The surface covered by this minibinder, on recombination endonuclease VII from Streptomyces, had several parts: a methionine-rich amino terminus, a loop following it, a pair of strands bearing isoleucine and valine, and neighbouring helices with both charged and nonpolar side chains. All structures and binding outcomes here were computed rather than measured, and may be mistaken.

Target sequence: MSALEMLAMPKTHTLTKRQMEGTVCVWCKENLDDTCLRLGPRIRVADGGIQRWLPRACRPCTGKEAARVYRIHIRACARCSHRDYCPDSRALHKLALEYR

Starting binder, 94 residues: LNVSEEQFRRLRAIVYRYMNAPFSEEPPLRDAVIRHLVRAVRRELGLPDTPELFEFLFRAFRREIRRREPLGAETAHPGAEEVLRAVLRAIAAQ

Here is the predicted structure of the unmutated complex.
């Protein structure tokens, strides 16, 4: 599982059709080019069931969200809070630095 | 209960996917997400499809998710692996 799959999504009812379809960045709504990132499949509740959707994002937004999730993770993880950084924290941090 | 490293990676991906769903939805929708999570986890583990096991898993996942739910519930909680490990321990204790 990649660090991209660890990133949080906005509430799906606030998203436009284009954000849900991955034609614009899920966070900033800007048009995407061929450098965009596929964030991996996500779940939403719709029509009384579960539907998959495939968000995409620009690199800057991905780096920003990775940094945010990293900061939350290292405070909540038992290992990371004692500076024994786990593989997930390393993957999130690497992702944040890569797309800063 | 013996979970291989490959199974654990697949289970972790499943839990992250479901915990990255917007748990800020209405409470009945949260329970709907958890029910689908339980079914996916049961299938991956190869466990029988019984009402007793479903109820056990549902209560275990709901408890562990709620224990770690951040205020506002606007993001996936980074404790998804901790939720998975806690539920696996609960299964093993049965």
């Amino acid at each position: 599982m990649s660090a991209l799959e660890m990133l949080a999504m906005p509430k799906t009812h606030t998203l436009t059709k284009r954000q849900m379809e991955g034609t614009v960045c899920v966070w900033c709504k800007e048009n995407l080019d061929d450098t965009c990132l596929r964030l991996g499949p996500r779940i939403r509740v719709a029509d009384g069931g579960i539907q998959r959707w495939l968000p995409r994002a620009c690199r800057p937004c991905t780096g920003k969200e990775a940094a945010r999730v990293y900061r939350i993770h290292i405070r909540a993880c038992a290992r990371c809070s004692h500076r024994d950084y786990c593989p997930d924290s390393r993957a999130l941090h690497k992702l944040a630095l890569e797309y800063r | 209960l013996n979970v291989s490293e490959e199974q654990f990676r697949r289970l972790r991906a499943i839990v992250y996917r479901y915990m990255n769903a917007p748990f800020s939805e209405e409470p009945p929708l949260r329970d709907a997400v958890i029910r689908h999570l339980v079914r996916a986890v049961r299938r991956e583990l190869g466990l029988p499809d019984t009402p007793e096991l479903f109820e056990f898993l549902f209560r275990a996942f709901r408890r562990e998710i709620r224990r770690r739910e951040p205020l506002g519930a606007e993001t996936a909680h980074p404790g998804a692996e901790e939720v998975l490990r806690a539920v696996l321990r609960a299964i093993a204790a049965q």

The starting binder served as the first running best. The first design made the change Ala90→Glu in its fourth helix, where alanine had no lasting contact with the target. Predicted binding was about the same, and the change was not kept. Glutamate found no partner either, which probably explains the indifference, although binder Arg17 came away from target Pro41.

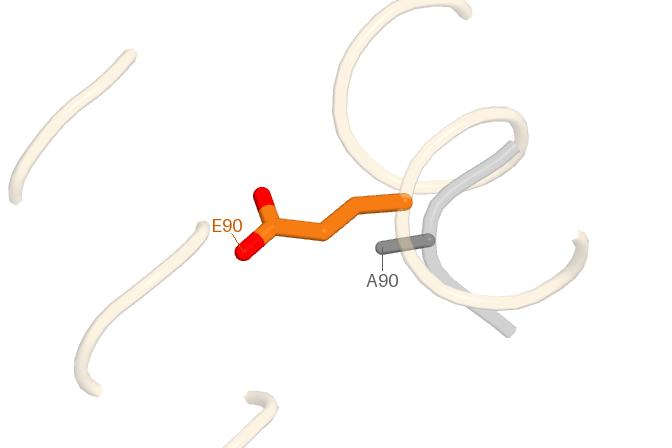
Ala90→Glu, with the old side chain in gray and the new in orange; target residues, blue in the close-ups, are too distant to appear here. Only one of the repeated predictions is pictured each time, with dashes for its possible hydrogen bonds; a bond that most other predictions lack is treated as absent in the text.

Next came Tyr16→Glu/Arg17→Ala/Ala76→Thr. In the binder's first helix, Tyr16 had rested against target Met1 and Met6 and hydrogen-bonded to Asp88, while Arg17 lay on target Pro41 and Ile43. Ala76, in the fourth helix, had grazed target Ala8. The combination was predicted to weaken binding and was dropped. It gave no reliable placement on the target. Removing an arginine and adding an acid near target Glu5 and Asp88 may have been unfavourable, but the individual effects could not be separated.

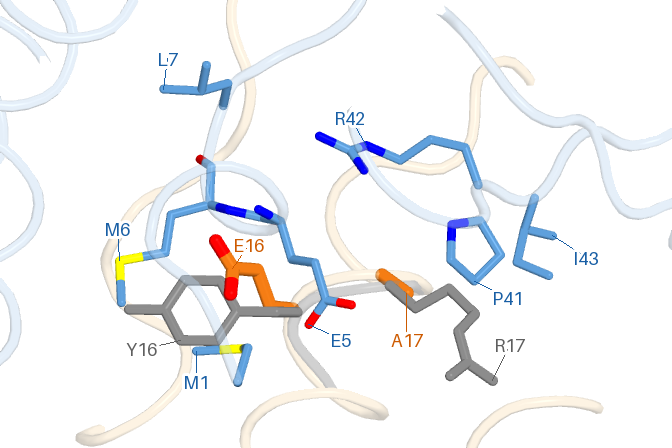
Tyr16→Glu/Arg17→Ala laid onto the earlier pose, with target Met1, Glu5, Met6, Pro41 and Ile43.

Arg17→Ala/Asn20→Ser/Pro78→Asp removed the same arginine. Binder Asn20 had hydrogen-bonded to the backbone of target Glu5 and Leu7, and binder Pro78 had leaned on target His73. This design was expected to be a weaker binder and was set aside. Its bound arrangement was uncertain. The shorter side chains at 17 and 20 might have fallen short of their partners, though the shared Arg17→Ala was only a suspect.

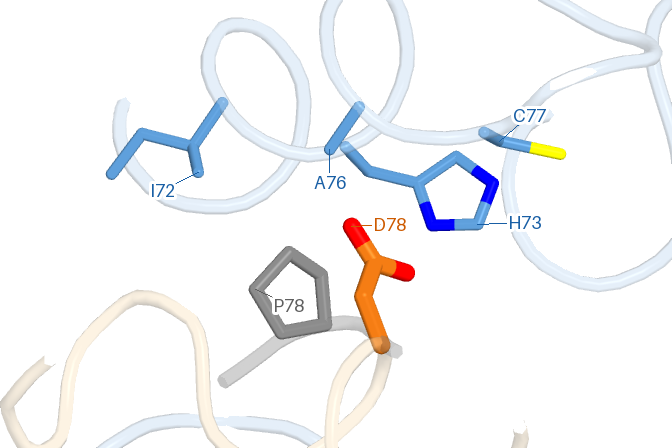
Pro78→Asp beside target Ile72, His73, Ala76 and Cys77.

Ala13→Glu altered a first-helix residue that sat against target Met1. The result was a predicted loss, so alanine stayed. No dependable pose emerged from which to read contacts. A plausible explanation is that a larger, charged side chain fitted poorly beside the methionine, with the like charge of target Glu5 nearby.

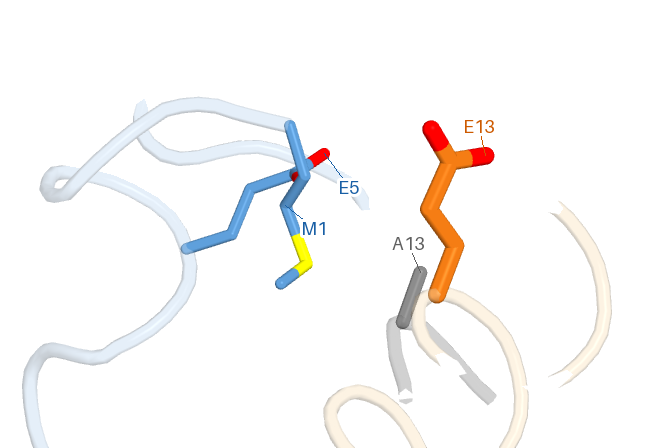
Ala13→Glu with target Met1 and Glu5.

In the loop after the binder's first helix, Glu25→Tyr replaced a residue hydrogen-bonded to target Thr12. The score hardly moved, and the starting binder remained the running best. Tyrosine preserved that bond and reached target Val45, while binder Tyr16 lost its bond to target Asp88. The gain and loss may have offset each other.

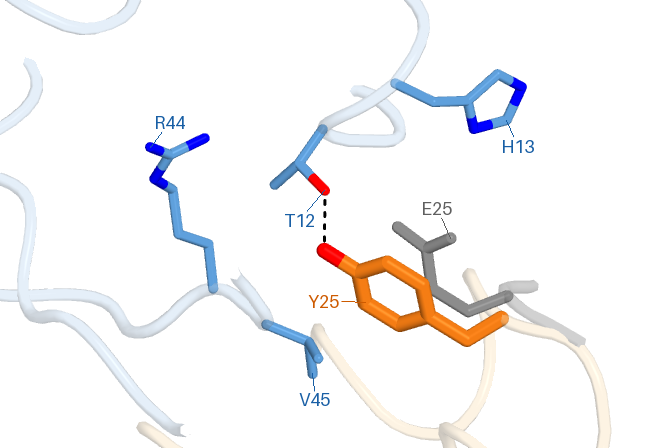
Glu25→Tyr among target Thr12, His13, Arg44 and Val45.

Pro22→Asp, in the same loop, replaced a proline that touched target Thr12. The design was predicted to bind far more tightly and became the running best. The binder shifted, and Asp22 lay against target Lys11, Thr12 and Arg44, hydrogen-bonding to both the side chain and backbone of Thr12. Its own backbone paired with that of target Ile43 and Val45. Proline lacks an amide hydrogen and restricts the chain, so replacing it probably let the loop pair with the strand edge, while the acid suited the basic neighbours.

In the new pose, binder Arg17 formed a salt bridge with target Glu5, and binder Phe23 met target Val45. Binder Tyr16 traded its bond to target Asp88 for one to the Met6 backbone, Asn20 released the target's Glu5 backbone, and Glu81 was no longer close to target Asp88.

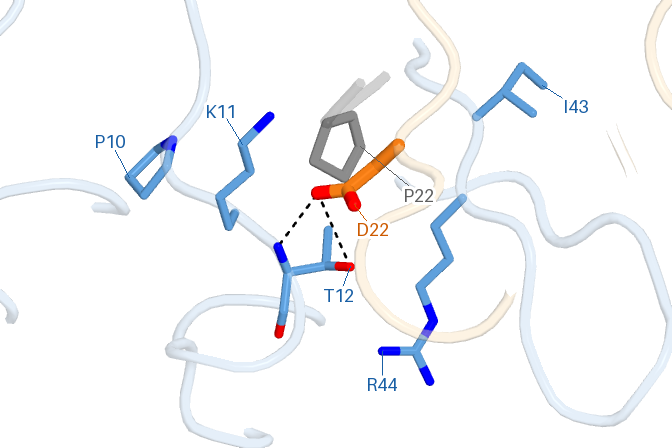
Pro22→Asp with target Lys11, Thr12, Ile43 and Arg44.

On this background, Arg17→Gln changed a side chain that now bridged to target Glu5, bonded to the Pro41 backbone and stretched across Pro41, Arg42 and Ile43. It was inferior by the score and was not retained. Glutamine kept only the contact with Pro41, suggesting that arginine's charge and reach both mattered.

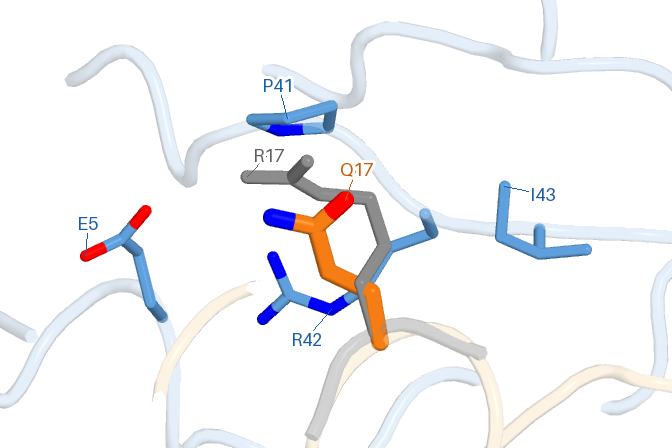
Arg17→Gln facing target Glu5, Pro41, Arg42 and Ile43.

Arg17→Thr/Tyr18→Leu/Val33→Phe changed that arginine along with Tyr18, which touched target Ile43, and second-helix Val33, which touched target Ile50. Weaker binding was predicted, and the running best stood. In a shifted pose, Thr17 met only target Ile43, Leu18 had no persistent partner, and Phe33 stayed on Ile50. Binder Asp22, His36 and Thr75 lost contact with target Arg44, Ile50 and Ile72, respectively. The missing salt bridge and thinner coverage of the strands could both have contributed.

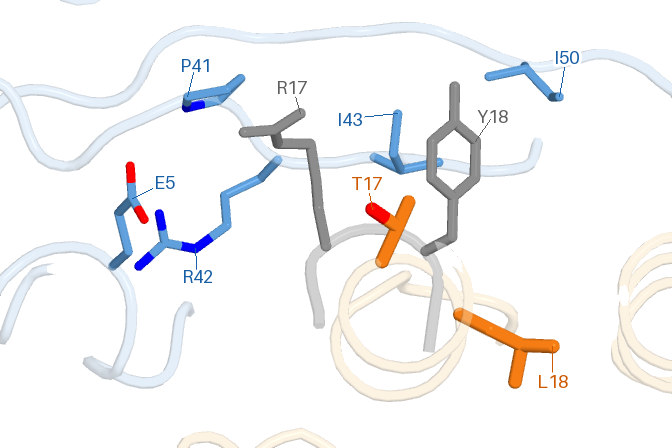
Arg17→Thr/Tyr18→Leu with target Glu5, Pro41, Ile43 and Ile50.

Another design combined Ala21→Glu/Glu26→Asp/Ala90→Glu. Ala21 had nestled against target Ile43, and Glu26 had run along target Val45, Ala46 and Asp47, bonding to the backbone of Asp47 and Gly48. Ala90 had no regular partner. The predicted loss was large, and the design was discarded. No trustworthy complex was obtained. Since Ala90→Glu had been neutral in the starting binder, the loop changes were likelier causes: one put charge beside a hydrophobic residue, and the other shortened a hydrogen-bonding side chain.

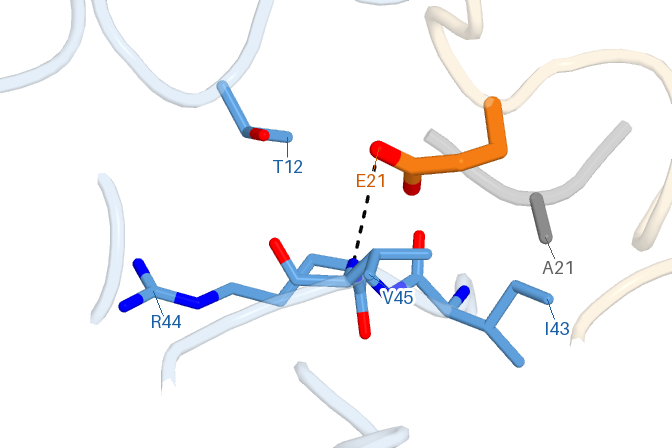
Ala21→Glu near target Thr12, Ile43, Arg44 and Val45.

Ala13→Leu/Glu25→Lys/Glu74→Ala spanned the interface. Ala13 had contacted target Met1, Glu25 now lay against target His13 and formed a salt bridge with Arg44, and Glu74, in a later loop, brushed target Arg68. The design was predicted to bind more weakly and was left behind. Leu13 touched target Met1 and Glu5, Lys25 kept His13 without the bridge, and Ala74 made no lasting contact. Binder Thr75 also left target Ile72. Reversing the charge beside Arg44 was a reasonable, though unisolated, explanation.

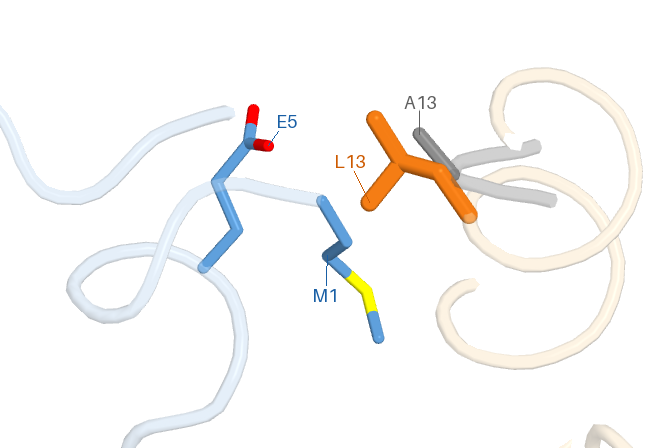
Ala13→Leu beside target Met1 and Glu5.

Arg17→Ala/Asn20→Ile/Glu26→Asp changed the partners of target Glu5 and of the Asp47 and Gly48 backbone, together with an asparagine that now only skimmed target Ile43. A much weaker binder was expected, and none of the changes was kept. The binder could not be placed with confidence. Arg17→Ala and Glu26→Asp had each appeared in earlier predicted losses, so disturbing two polar anchors at once may have been costly.

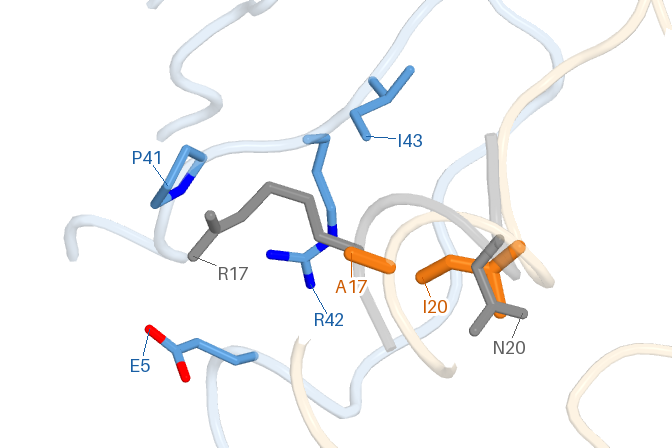
Arg17→Ala/Asn20→Ile with target Glu5, Pro41, Arg42 and Ile43.

Leu29→Arg replaced a loop residue lying on target Val45 and Gly48. This was a large predicted gain, and it joined Asp22 in the running best. Arginine retained both contacts and added a hydrogen bond to the Gly48 backbone. Binder Ser24 also gained bonds to the backbone of target Thr12 and His13, and binder Glu25 bonded to Thr12. Arginine's hydrocarbon stem probably stood in for leucine while its polar tip helped settle the loop.

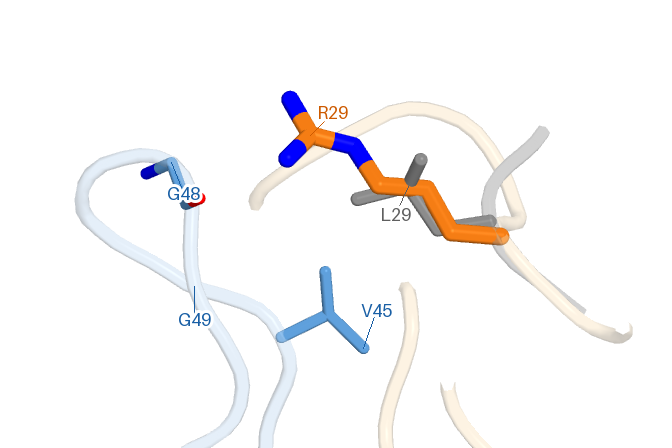
Leu29→Arg next to target Val45, Gly48 and Gly49.

Ser24→Ala removed the hydroxyl from a residue that touched target Lys11 and His13 and bonded to the backbones and side chains of Thr12 and His13. It was predicted to weaken binding, so serine stayed. Ala24 instead met target Ala46 and made a backbone bond with Val45, which binder Val33 also reached. Binder Asp22 lost target Arg44, and Glu25 moved from target Thr12 to the Asp47 backbone, close to that residue's negative charge. The hydroxyl seemed to organize the loop in a way these substitute contacts could not.

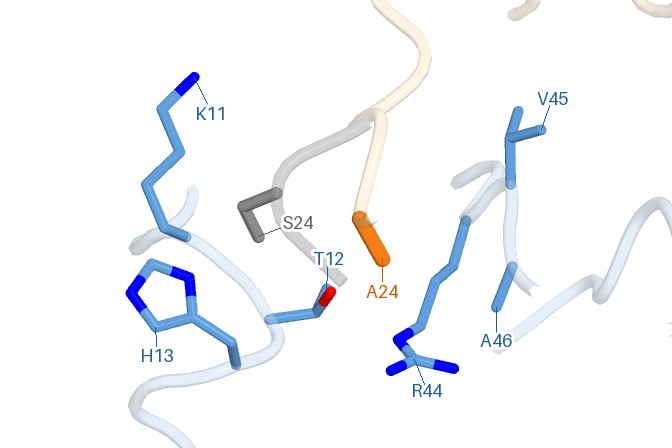
Ser24→Ala among target Lys11, Thr12, His13, Val45 and Ala46.

In Arg9→Glu/Tyr16→Val/Pro78→Val, the original Arg9 had only brushed target Met1, and Pro78 no longer had a steady partner. Tyr16 had covered target Met1 and Met6 and bonded to the Met6 backbone. The design was expected to be a stronger binder, and all three changes were carried forward. Glu9 hydrogen-bonded to the target's Met1 backbone, Val16 kept only Met1, and Val78 grazed target His73. Binder Arg12 gained contact with target Met1, and binder Ala73 and Glu74 with target Ala8, while Arg17 lost its bond to the target's Pro41 backbone. A smaller residue at 16 may have allowed a closer fit around the amino terminus, but no single change could be credited.

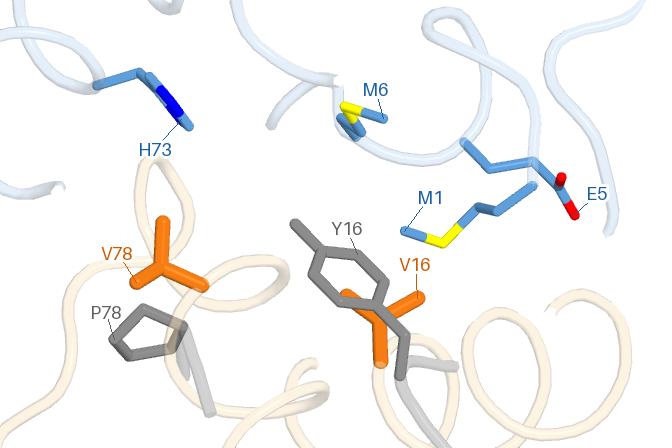
Tyr16→Val/Pro78→Val with target Met1, Glu5, Met6 and His73.

Arg12→Tyr/Glu74→Ile/His77→Leu followed. Arg12 had touched target Met1 and formed a salt bridge with Asp88. Glu74 now lay among target Ala8, Arg68, Val69 and Ile72, bridging to Arg68, and His77 contacted target Met6 and Asp88 and bonded to His73. The design was far inferior by the score and was rejected. Tyr12 still met Met1 and hydrogen-bonded to Asp88, Ile74 kept only the nonpolar partners, and Leu77 scarcely reached Met6. Binder Ala73 left target Ala8, and Val78 replaced Thr75 against target Ala76. Nonpolar contact apparently could not make up for the lost salt bridges and histidine bond.

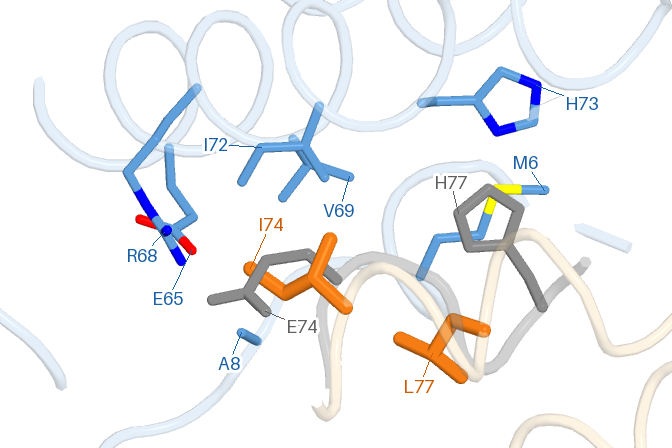
Glu74→Ile/His77→Leu facing target Met6, Ala8, Arg68, Val69, Ile72 and His73.

Val33→Ile enlarged a second-helix residue in light contact with target Val45 and Ile50. Predicted binding was essentially unchanged, and valine remained. Isoleucine rested more fully on Ile50, but an extra carbon there seemed to add little.

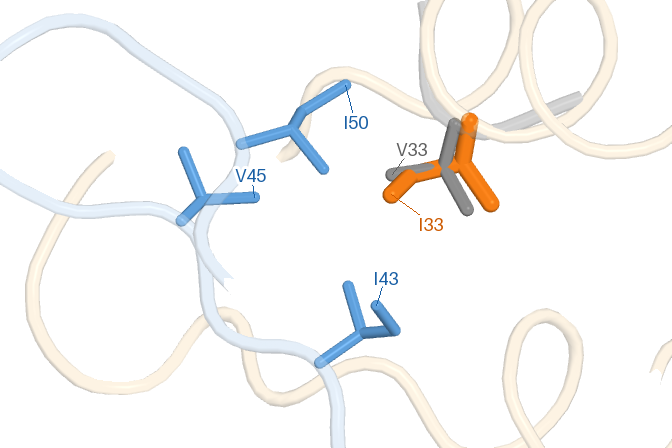
Val33→Ile near target Ile43, Val45 and Ile50.

One helical turn along, His36→Tyr replaced a ring lying on target Ile50. The design scored about level with the running best and was not adopted. Tyrosine made the same contact, and binder Arg17 picked up target Arg42. Either ring probably covered the isoleucine adequately.

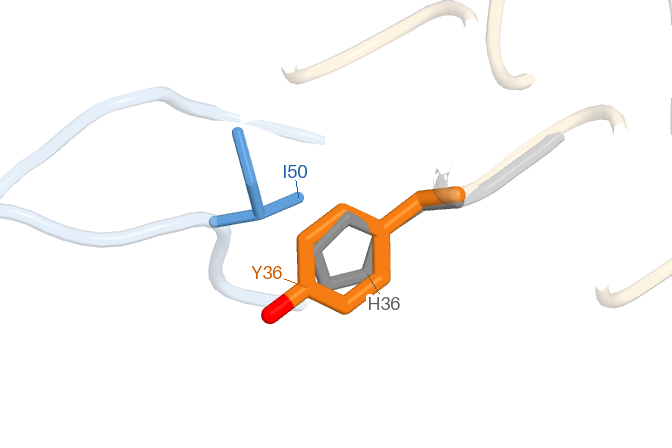
His36→Tyr beside target Ile50.

Arg12→Val/Pro27→Ile/Arg29→Asn changed the arginine that engaged target Met1 and Asp88, a proline that skimmed target Val45, and an arginine that by now simply rested on Val45. It was predicted to bind far more weakly and was not kept. Val12 retained Met1 but lost the salt bridge, Ile27 had no stable contact, and Asn29 hardly reached Val45. Binder Ser24 lost target Lys11 and its bonds to the Thr12 and His13 backbones, although Val78 gained target Cys77. Those Ser24 bonds had arrived with Arg29, consistent with a role for it in supporting the loop, but the lost bridge could also have mattered.

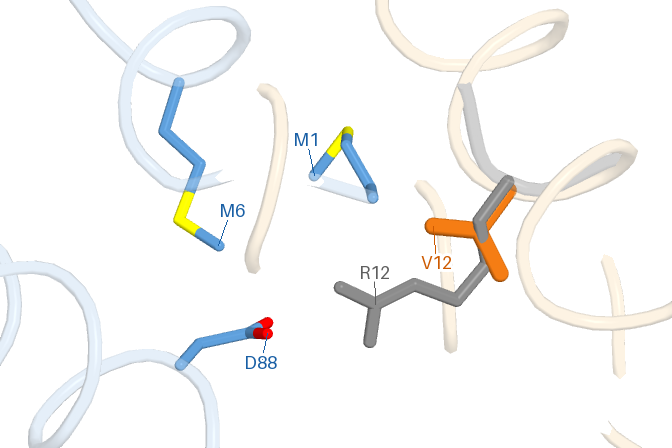
Arg12→Val with target Met1, Met6 and Asp88.

The best design overall carried Arg9→Glu/Tyr16→Val/Pro22→Asp/Leu29→Arg/Pro78→Val. It was predicted to bind far more tightly than the starting binder, with a confidently modelled interface.

Final sequence: LNVSEEQFERLRAIVVRYMNADFSEEPPRRDAVIRHLVRAVRRELGLPDTPELFEFLFRAFRREIRRREPLGAETAHVGAEEVLRAVLRAIAAQ

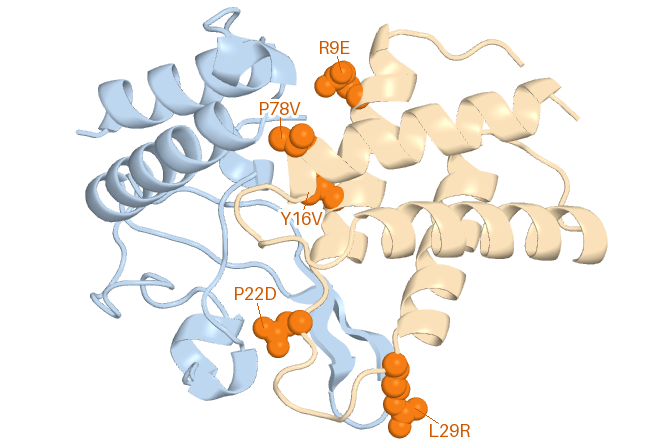
The whole final complex, with the target in pale blue, the binder in pale orange and side chains that differ from the start as orange spheres.

The predictions favoured, above all, a binder loop that hydrogen-bonded along the target's Ile43 to Val45 strand and to Thr12 and His13. Single changes supported aspartate over proline at binder position 22, serine over alanine at 24, and arginine over leucine at 29. They also favoured a long, positive side chain at 17, opposite target Glu5. With less certainty, because the changes came in groups, they favoured binder Arg12 opposite target Asp88, Glu74 opposite target Arg68, His77 beside target His73, Glu26 reaching the target backbone, small residues at 13 and 21, and Glu9, Val16 and Val78 as a set.

Binder positions 33 and 36 tolerated similar side chains over target Ile50, and position 90 accepted an acid. The predictions argued against an acid at 13 and, in combinations, against acids at 16 or 21, a positive charge at 25 near target Arg44, and trading charged or hydrogen-bonding anchors for shorter or purely hydrophobic side chains.